# Nanobody substitutions at the hSac2 domain of human SAC2

The site on the hSac2 domain of human phosphatidylinositide phosphatase SAC2 poses a mixed chemical problem. It combines strand backbone that can form hydrogen bonds, nonpolar side chains on a helix, and loops that carry charge. A nanobody has to cover the nonpolar surface while leaving the polar groups satisfied. All structures and binding outcomes here are computed, not measured.

Target sequence: RSHQELISQLLQSYMKLLLPDDEKFHGGWALIDCDPSLIDATHRDVDVLLLLSNSAYYVAYYDDEVDKVNQYQRLSLENLEKIEIGPEPTLFGKPKFSCMRLHYRYKEASGYFHTLRAVMRNPEEDGKDTLQCIAEMLQITKQAMGSDLPIIEKKLERKSSKPHEDII

Starting nanobody: EVQLVESGGGLVQPGGSLRLSCAASGFTLRNFETSWVRQAPGKGLEWIGRIGSDGSTRYNPSLKSLVTISRDNSKNTLYLQMNSLRAEDTATYYCATAIRLDDTWFYFGYWGQGTTVTVSS

Predicted complex (target, then binder):
């Protein structure tokens, strides 16, 4: 069983589990969620499934300990503000890969985002082409809802997303 | 605390029937959508079906004629009835419910430890 077949099975399973009946599946991808670390902080990459419907996208976090998604975000495309694609932020050395940063509003405020990179089979590839295709699919889907979605090519800033602080 | 516990698995002969249970505690099951999912040894997850808060059901088309999902709200328990069982139905069966943490974040419920069904002569 190939690695690609396993990923396809996971995507099919989770699109059926996560998408409500009134949403139509448009695409899915296995990606990696990563944040740049401060000099003294431990950096942690987490496997994710990105799922796209006609009205929302999903970032589902895969937990290797239990071989399942334990938590996920559903984000309306209405709240997706912009997409940035470019070299990963680095503190030292040259960037190894491109990242896609999905900026979204939460409770009417900006400053929230995911920073995602492609899973690369070839160490010479930086993943930009894959990310550009995903961004264009998100853009086309949001445009079908009547709104534009900017895709901006730039070196990504070294910063962290705002935390969600409504814990009760 | 939120908990889902599957039960009712076991050894069954081909052609037989079995009803699995999923008991919920710490939340009211009927307020959420809950799915049955299975995993055969060495295979990926396979979605069986779900029941919505309004009682509506949706099934994996390949399994639709073999399974029925129901809910007993007084016992806070979900059921999966399986008929005409075949060797390929051997799997660990789970129930799962997504629980909203905030407007965008969902904890994908609780996956119990599952209940194992073995179909063998």
């Amino acid at each position: 069983r190939s690695h690609q077949e396993l990923i396809s099975q996971l995507l099919q399973s989770y699109m059926k589990l996560l998408l409500p009946d009134d949403e139509k599946f448009h695409g899915g991808w296995a990606l990696i969620d990563c944040d740049p670390s401060l000099i003294d902080a431990t950096h942690r990459d987490v496997d994710v499934l990105l799922l796209l419907s006609n009205s929302a996208y999903y970032v589902a976090y895969y937990d290797d300990e239990v071989d399942k998604v334990n938590q996920y975000q559903r984000l309306s495309l209405e709240n997706l503000e912009k997409i940035e694609i470019g070299p990963e932020p680095t503190l030292f050395g040259k960037p190894k890969f491109s990242c896609m940063r999905l900026h979204y509003r939460y409770k009417e405020a900006s400053g929230y985002f995911h920073t995602l990179r492609a899973v690369m089979r070839n160490p010479e590839e930086d993943g930009k082409d894959t990310l550009q295709c995903i961004a264009e699919m998100l853009q086309i889907t949001k445009q079908a809802m009547g709104s534009d979605l900017p895709i901006i090519e730039k070196k990504l800033e070294r910063k962290s997303s705002k935390p969600h602080e409504d814990i009760i | 605390e939120v908990q889902l516990v599957e039960s009712g698995g076991g050894l069954v002969q081909p052609g037989g029937s079995l009803r699995l249970s999923c008991a919920a505690s710490g939340f009211t099951l009927r307020n959420f959508e809950t799915s049955w999912v299975r995993q055969a040894p060495g295979k990926g997850l396979e979605w069986i079906g779900r029941i919505g808060s309004d009682g509506s059901t949706r099934y994996n088309p390949s399994l639709k004629s073999l399974v029925t999902i129901s809910r007993d709200n007084s016992k806070n328990t979900l059921y999966l009835q399986m008929n005409s069982l075949r060797a390929e139905d051997t799997a660990t069966y789970y129930c799962a419910t997504a629980i909203r943490l905030d407007d965008t974040w969902f904890y994908f419920g609780y996956w119990g430890q599952g209940t194992t069904v073995t179909v063998s002569s």

Numbering is sequential along each chain, not an antibody scheme, and residues belong to the binder unless marked as the target's. At the start, CDR3 pairs with the backbone of target Asn70, Tyr72 and Arg74. Framework Leu45 and Trp111 lie against target Tyr14 and Leu17, respectively, and CDR2 reaches target Asp21.

## Trial 1: threonine 104 to phenylalanine, tyrosine 107 to serine

In CDR3, Thr104 hydrogen-bonds to target Gln73, pairs with target Arg74 and touches target Leu75 and Tyr106. Tyr107 only grazes the target.

Predicted binding is much stronger, and both substitutions are kept. Phe104 retains the backbone pairing and adds target Tyr104 and His164 to its packing. This may outweigh the hydrogen bonds lost here and at Asp102, though neither substitution is tested alone.

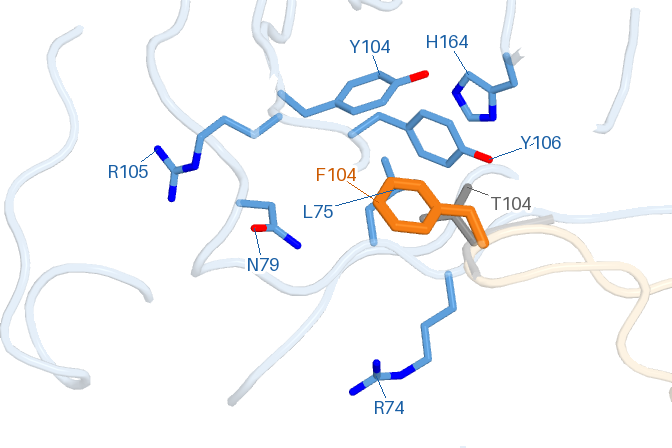
Threonine 104 (gray) to phenylalanine (orange), with target Arg74, Leu75, Tyr104, Tyr106 and His164 (blue). Only one of the repeated predictions is pictured each time, with dashes for its possible hydrogen bonds; the text counts only contacts that most of the models share.

## Trial 2: phenylalanine 104 to glycine, phenylalanine 106 to lysine, serine 107 to tyrosine, glycine 109 to valine

Phe104 holds the contacts just described, and Phe106 pairs with target Tyr72. Ser107 and Gly109 skim target Asn70.

The set is predicted to strengthen binding and is carried forward. The pose shifts: Tyr107 now pairs with and leans on target Tyr72, while Val109 pairs with target Asn70 and contacts target Val69 and Tyr72. This new strand register plausibly compensates for the packing lost with Phe104.

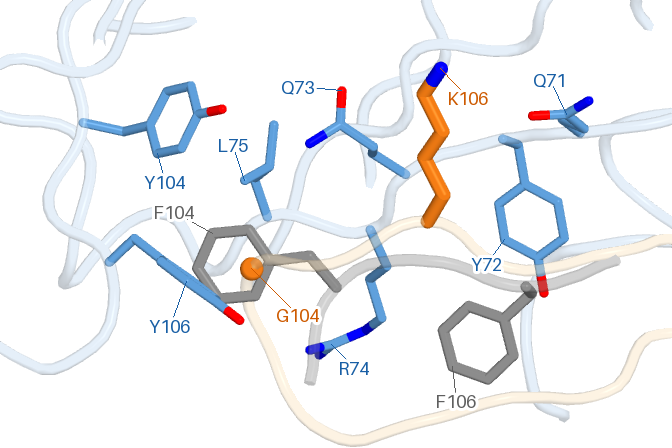
Phenylalanine 104 to glycine and phenylalanine 106 to lysine, near target Tyr72, Gln73 and Arg74.

## Trial 3: alanine 96 to tyrosine, tryptophan 105 to threonine, tyrosine 107 to methionine

Ala96, at the base of CDR3, hardly reaches target Leu17. Trp105 rests on target Tyr106 and His164, and Tyr107 on target Tyr72.

Predicted binding is weaker, so the set is dropped. Tyr96 and Thr105 add hydrogen bonds and Met107 keeps the pairing, but Ala98 leaves target Tyr72 and Arg50 loses its salt bridge. Removing the rings at 105 and 107 may cost more than the new bonds return.

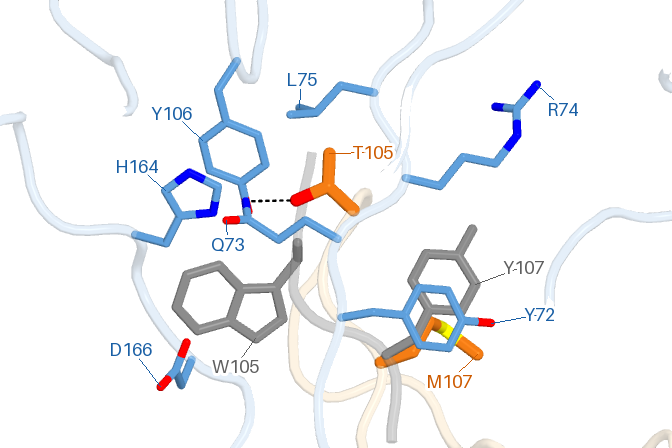
Tryptophan 105 to threonine and tyrosine 107 to methionine, with target Tyr72, Gln73 and Tyr106.

## Trial 4: serine 35 to glutamine, alanine 96 to tryptophan

Ser35 in CDR1 and Ala96 both sit at the fringe of target Leu17.

The pair is predicted to be neutral and is not kept. Both larger side chains reach that leucine, but the pose shifts and Trp47 and Trp111 lose it, suggesting an even exchange.

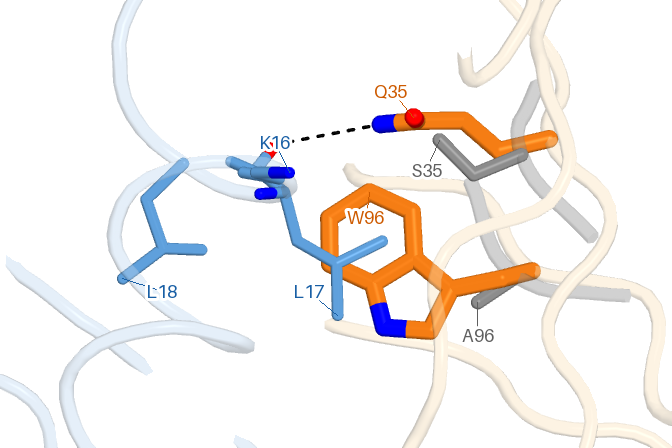
Serine 35 to glutamine and alanine 96 to tryptophan, beside target Leu17 and Leu18.

## Trial 5: arginine 58 to phenylalanine, phenylalanine 108 to threonine

Arg58 in CDR2 forms a salt bridge with target Asp21, and Phe108 touches target Gln71.

Predicted binding hardly moves, and the best design so far stands. Phe58 contacts the aspartate without a charge, while Thr108 makes little contact. Neither original interaction appears essential.

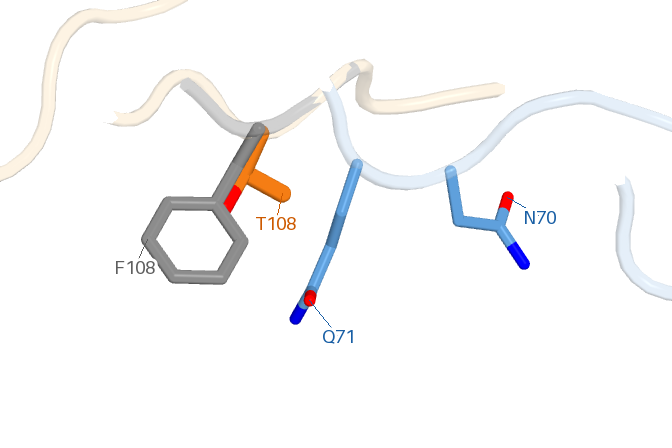
Phenylalanine 108 to threonine, beside target Asn70 and Gln71.

## Trial 6: arginine 58 to valine, glycine 104 to phenylalanine, tryptophan 105 to glutamine, valine 109 to leucine

Arg58 bridges to target Asp21, and Gly104 makes only faint contacts. Trp105 covers target Tyr106 and His164, and Val109 meets target Val69, Asn70 and Tyr72.

The design is level by the score and is set aside. Gln105 adds hydrogen bonds and Leu109 reaches target Tyr14. Phe104 merely brushes target Arg74, so its earlier packing seems to depend on the old register.

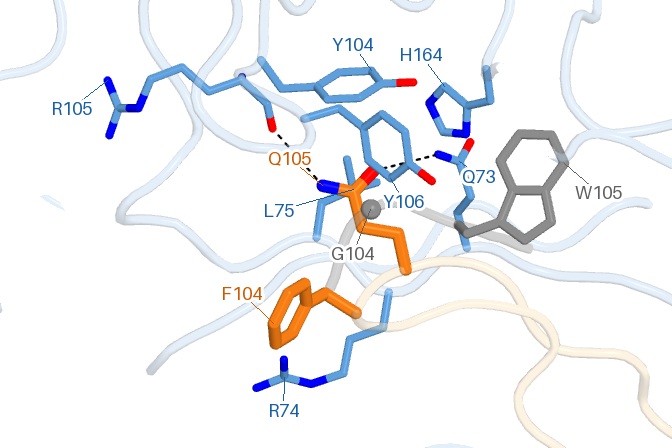
Tryptophan 105 to glutamine and glycine 104 to phenylalanine, with target Gln73, Arg74 and Tyr106.

## Trial 7: serine 35 to aspartate, tryptophan 105 to valine, tyrosine 107 to valine

Ser35 lies near target Leu17, Trp105 against target Tyr106 and His164, and Tyr107 against target Tyr72.

Predicted binding is probably weaker, and nothing is kept. Both valines pair with the strand, but Ala98 again leaves target Tyr72. The smaller residue at 107 could be responsible, as could the charge of Asp35 against nonpolar target Leu17.

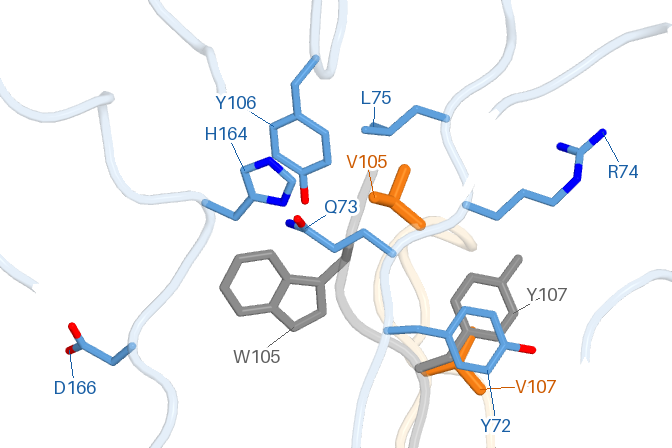
Tryptophan 105 and tyrosine 107 to valine, near target Tyr72, Arg74 and Tyr106.

## Trial 8: arginine 58 to asparagine, arginine 100 to tyrosine

Arg58 holds its salt bridge, while Arg100 in CDR3 grazes target Leu18 and Tyr72.

The substitutions are predicted to be neutral and are dropped. Asn58 hydrogen-bonds to target Asp21, and Tyr100 finds no lasting partner. A new salt bridge from Asp102 to target Lys107 brings no evident net gain.

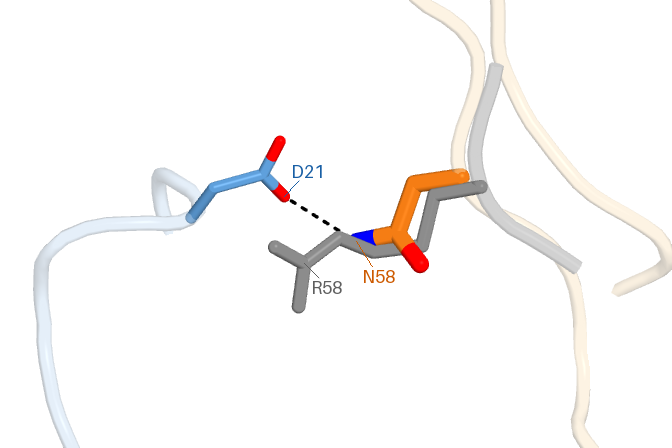
Arginine 58 to asparagine, beside target Asp21.

## Trial 9: arginine 58 to serine, aspartate 103 to asparagine

Both old residues form salt bridges, Arg58 with target Asp21 and Asp103 in CDR3 with target Arg74.

The pair is predicted to boost binding slightly, giving a new best design so far. Both bridges disappear and the new residues make little contact, while Lys106 gains a hydrogen bond to target Gln71. The contacts do not clearly explain the gain.

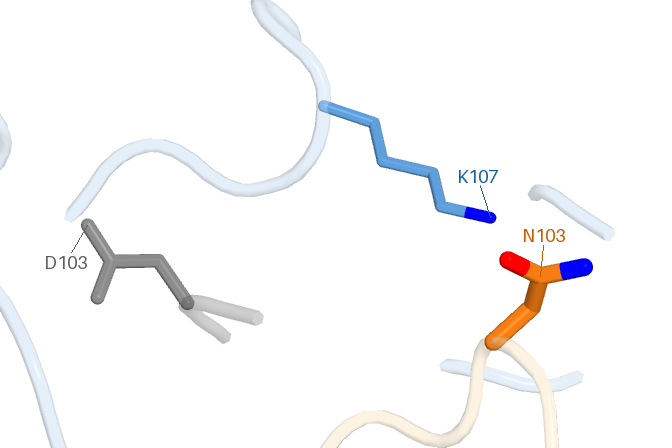
Aspartate 103 to asparagine near target Lys107, with the old binder laid onto the new pose.

## Trial 10: arginine 30 to serine, tryptophan 105 to glycine, valine 109 to alanine

Arg30 in CDR1 has no stable contact. Trp105 touches target Gln73, Tyr106 and His164, and Val109 touches target Val69, Asn70 and Tyr72.

The set is predicted to diminish binding sharply and is discarded. Gly105 and Ala109 both pair with the strand, but of that packing only the contact with target Asn70 survives. Lost nonpolar burial is the likely cost.

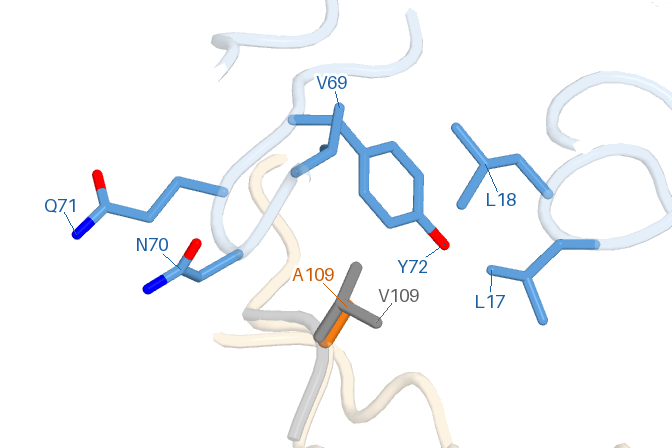
Valine 109 to alanine, with target Val69, Asn70 and Tyr72.

## Trial 11: tryptophan 105 to methionine, valine 109 to isoleucine

Trp105 and Val109 start with the same contacts, at opposite ends of the paired strand.

Predicted binding is essentially unchanged, so neither substitution is kept. Met105 adds target Leu75 and Tyr104 to the packing, and Ile109 reproduces the valine's contacts. Comparable nonpolar side chains apparently serve equally well.

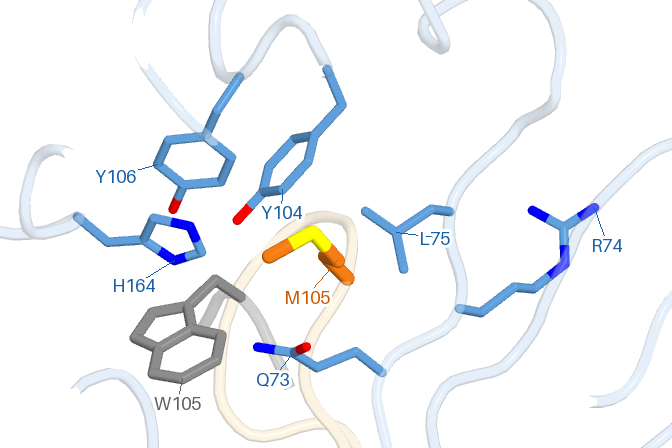
Tryptophan 105 to methionine, among target Leu75, Tyr104, Tyr106 and His164.

## Trial 12: glycine 52 to tyrosine, tryptophan 105 to glycine, phenylalanine 108 to lysine

Gly52 in CDR2 has no regular partner. Trp105 lies on target Gln73, Tyr106 and His164, and Phe108 on target Gln71.

The combination is predicted to be beneficial and is carried forward. Tyr52 hydrogen-bonds to target Asp21 and Asp102 to target His164, while Gly105 and Leu101 pair with the backbone of target Arg74 and Ile168, respectively. Glycine may let the loop settle against the target's C-terminal segment. Its acceptance here points to Ala109 as the likelier problem in trial 10.

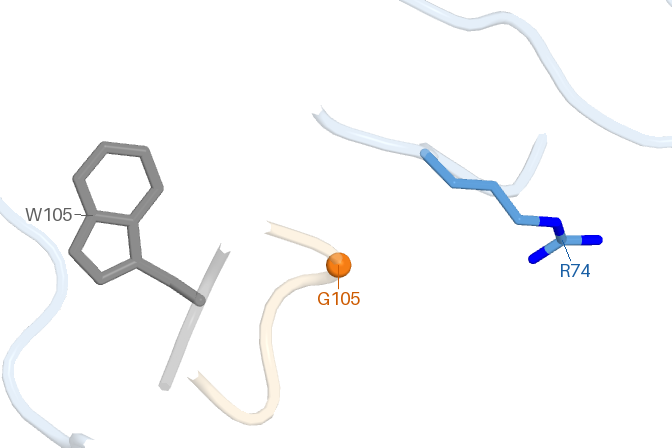
Tryptophan 105 to glycine near target Arg74, with the old binder laid onto the new pose.

## Trial 13: arginine 50 to valine, tyrosine 52 to glutamate, asparagine 103 to methionine, tyrosine 107 to serine

Arg50 in CDR2 hydrogen-bonds to the backbone of target Lys16 and Leu17. Tyr52 bonds to target Asp21, Asn103 to target Asp166, and Tyr107 pairs with target Tyr72.

This design is inferior by the score and is dropped. Val50 loses contact, and Glu52 puts a negative charge near target Asp21. Both plausibly hurt, as may the smaller Ser107, despite new packing by Met103.

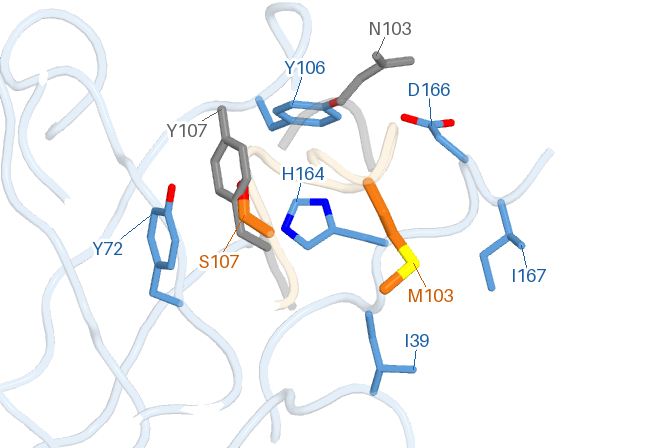
Asparagine 103 to methionine and tyrosine 107 to serine near target Ile39, Tyr72 and His164, with the old binder laid onto the new pose.

## Trial 14: threonine 34 to serine, arginine 100 to proline, asparagine 103 to aspartate, lysine 106 to arginine

Thr34 in CDR1 makes no consistent contact. Arg100 touches target Ile168, Asn103 bonds to target Asp166, and Lys106 lies along target Gln73 and His164.

Predicted binding is similar, and the set is not adopted. Asp103 forms a salt bridge with target Lys107, and Arg106 with target Asp166. These may only repay the cost of shedding water.

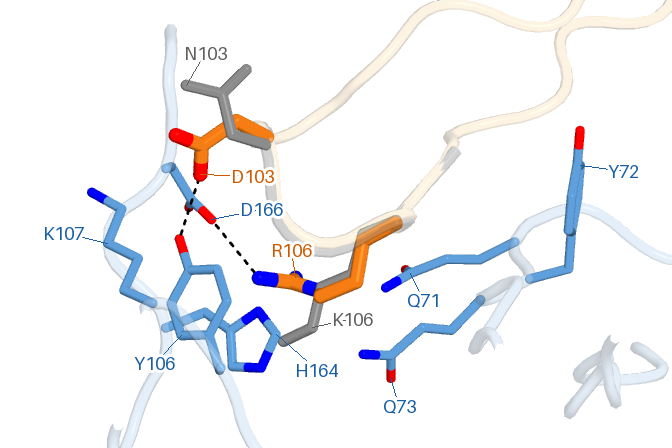
Lysine 106 to arginine and asparagine 103 to aspartate, with target Lys107, His164 and Asp166.

## Trial 15: arginine 100 to tyrosine, asparagine 103 to aspartate, lysine 106 to phenylalanine, valine 109 to isoleucine

Arg100, Asn103 and Lys106 contact the target's C-terminal segment, while Val109 sits by target Val69 and Tyr72.

The set is predicted to be neutral and is left behind. Asp103 and Phe106 add contacts and Ile109 matches valine, but Leu101 and Asp102 lose hydrogen bonds. The gains and losses may cancel.

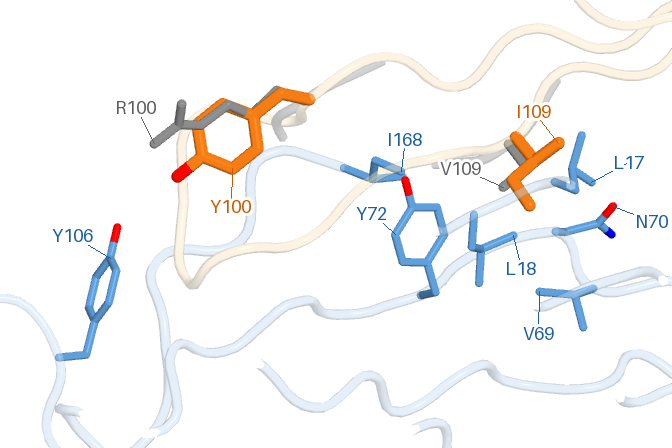
Valine 109 to isoleucine and arginine 100 to tyrosine, with target Val69, Tyr72, Tyr106 and Ile168.

## Trial 16: leucine 101 to phenylalanine, valine 109 to histidine

Leu101 pairs with target Ile168, and Val109 with target Asn70.

With predicted binding about equal, the best design so far stays. Both backbone pairings persist, and His109 lies against target Leu17 and Tyr72 while bonding to the backbone of target Val69. Position 109 seems to accept a polar ring that fills the space.

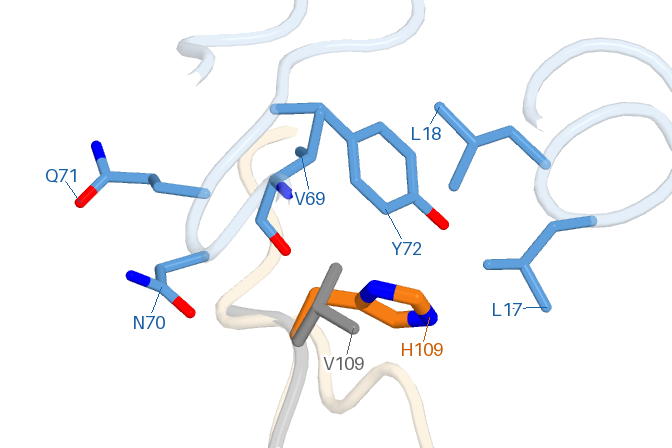
Valine 109 to histidine, among target Leu17, Val69, Asn70 and Tyr72.

## Trial 17: tyrosine 52 to glycine, asparagine 103 to aspartate, tyrosine 107 to phenylalanine, valine 109 to alanine

Tyr52 and Asn103 bond to target Asp21 and Asp166, respectively. Tyr107 and Val109 both touch target Tyr72.

The set is predicted to weaken binding and is rejected. Phe107 keeps the tyrosine's contacts, but Gly52 loses its bond and Ala109 again loses target Val69 and Tyr72. This fits a need for bulk at 109 without isolating it.

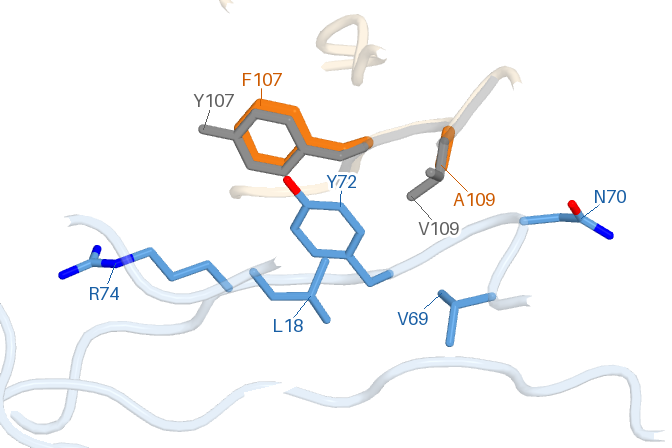
Valine 109 to alanine and tyrosine 107 to phenylalanine, with target Val69, Asn70 and Tyr72.

## Trial 18: lysine 106 to phenylalanine, tyrosine 107 to glutamine

Lys106 contacts target Gln73 and His164, and Tyr107 rests on target Tyr72.

The pair is predicted to be deleterious and is not kept. Phe106 packs more widely and Gln107 keeps the pairing, yet Ala98 leaves target Tyr72, and Trp47 and Arg50 leave target Leu17. Because Phe106 is tolerated in trial 15, losing the tyrosine is the likelier cause.

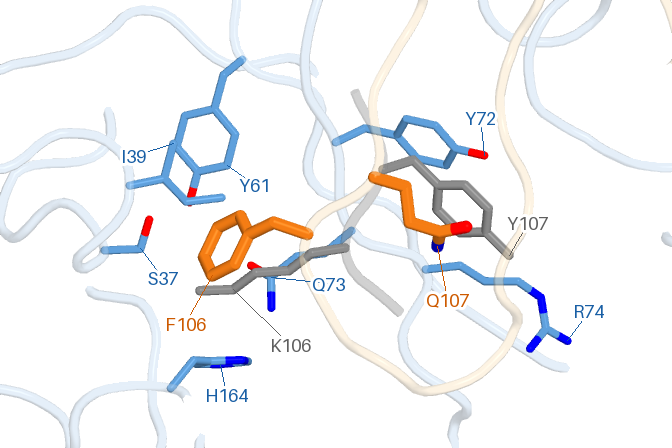
Lysine 106 to phenylalanine and tyrosine 107 to glutamine, with target Ile39, Tyr61, Tyr72 and His164.

## The resulting design

The best design overall comes from trial 12. Its predicted binding is far stronger than that of the start, and its interface is modelled with confidence. It carries Tyr52, Ser58, Asn103, Gly104, Gly105, Lys106, Lys108 and Val109 as new residues.

Final sequence: EVQLVESGGGLVQPGGSLRLSCAASGFTLRNFETSWVRQAPGKGLEWIGRIYSDGSTSYNPSLKSLVTISRDNSKNTLYLQMNSLRAEDTATYYCATAIRLDNGGKYKVYWGQGTTVTVSS

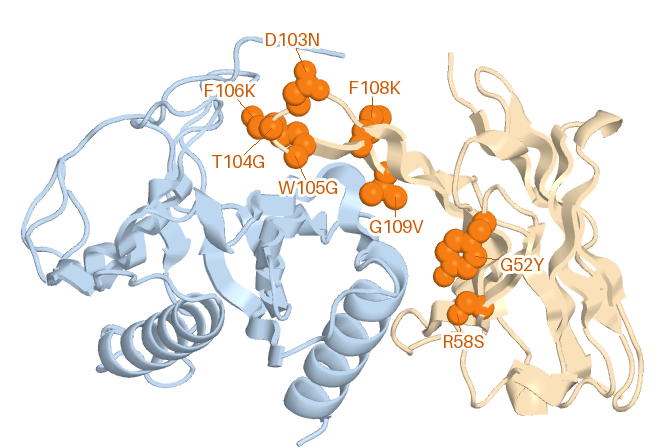
The whole final complex, with the target pale blue, the binder pale orange and side chains that differ from the start as orange spheres.

## What this target wants from a binder

The predictions favor a CDR3 whose positions 105, 107 and 109 pair with the backbone of target Arg74, Tyr72 and Asn70. In this register they favor tyrosine at 107: every set replacing it has weaker or probably weaker predicted binding, although none changes it alone. Position 109 suits valine, with leucine, isoleucine and histidine tolerated. Position 105 can be bulky, or glycine when the loop also bonds to the target's C-terminal segment.

Around the target helix, the favored design keeps nonpolar Leu45, Trp47 and Trp111, with Arg50 donating hydrogen bonds to the backbone and Tyr52 to nearby target Asp21. Positions 58, 100 and 108 appear permissive.

The predictions argue against alanine at 109 and, more tentatively, against acidic side chains beside target Asp21 or Leu17. They show little reward for simply adding salt bridges.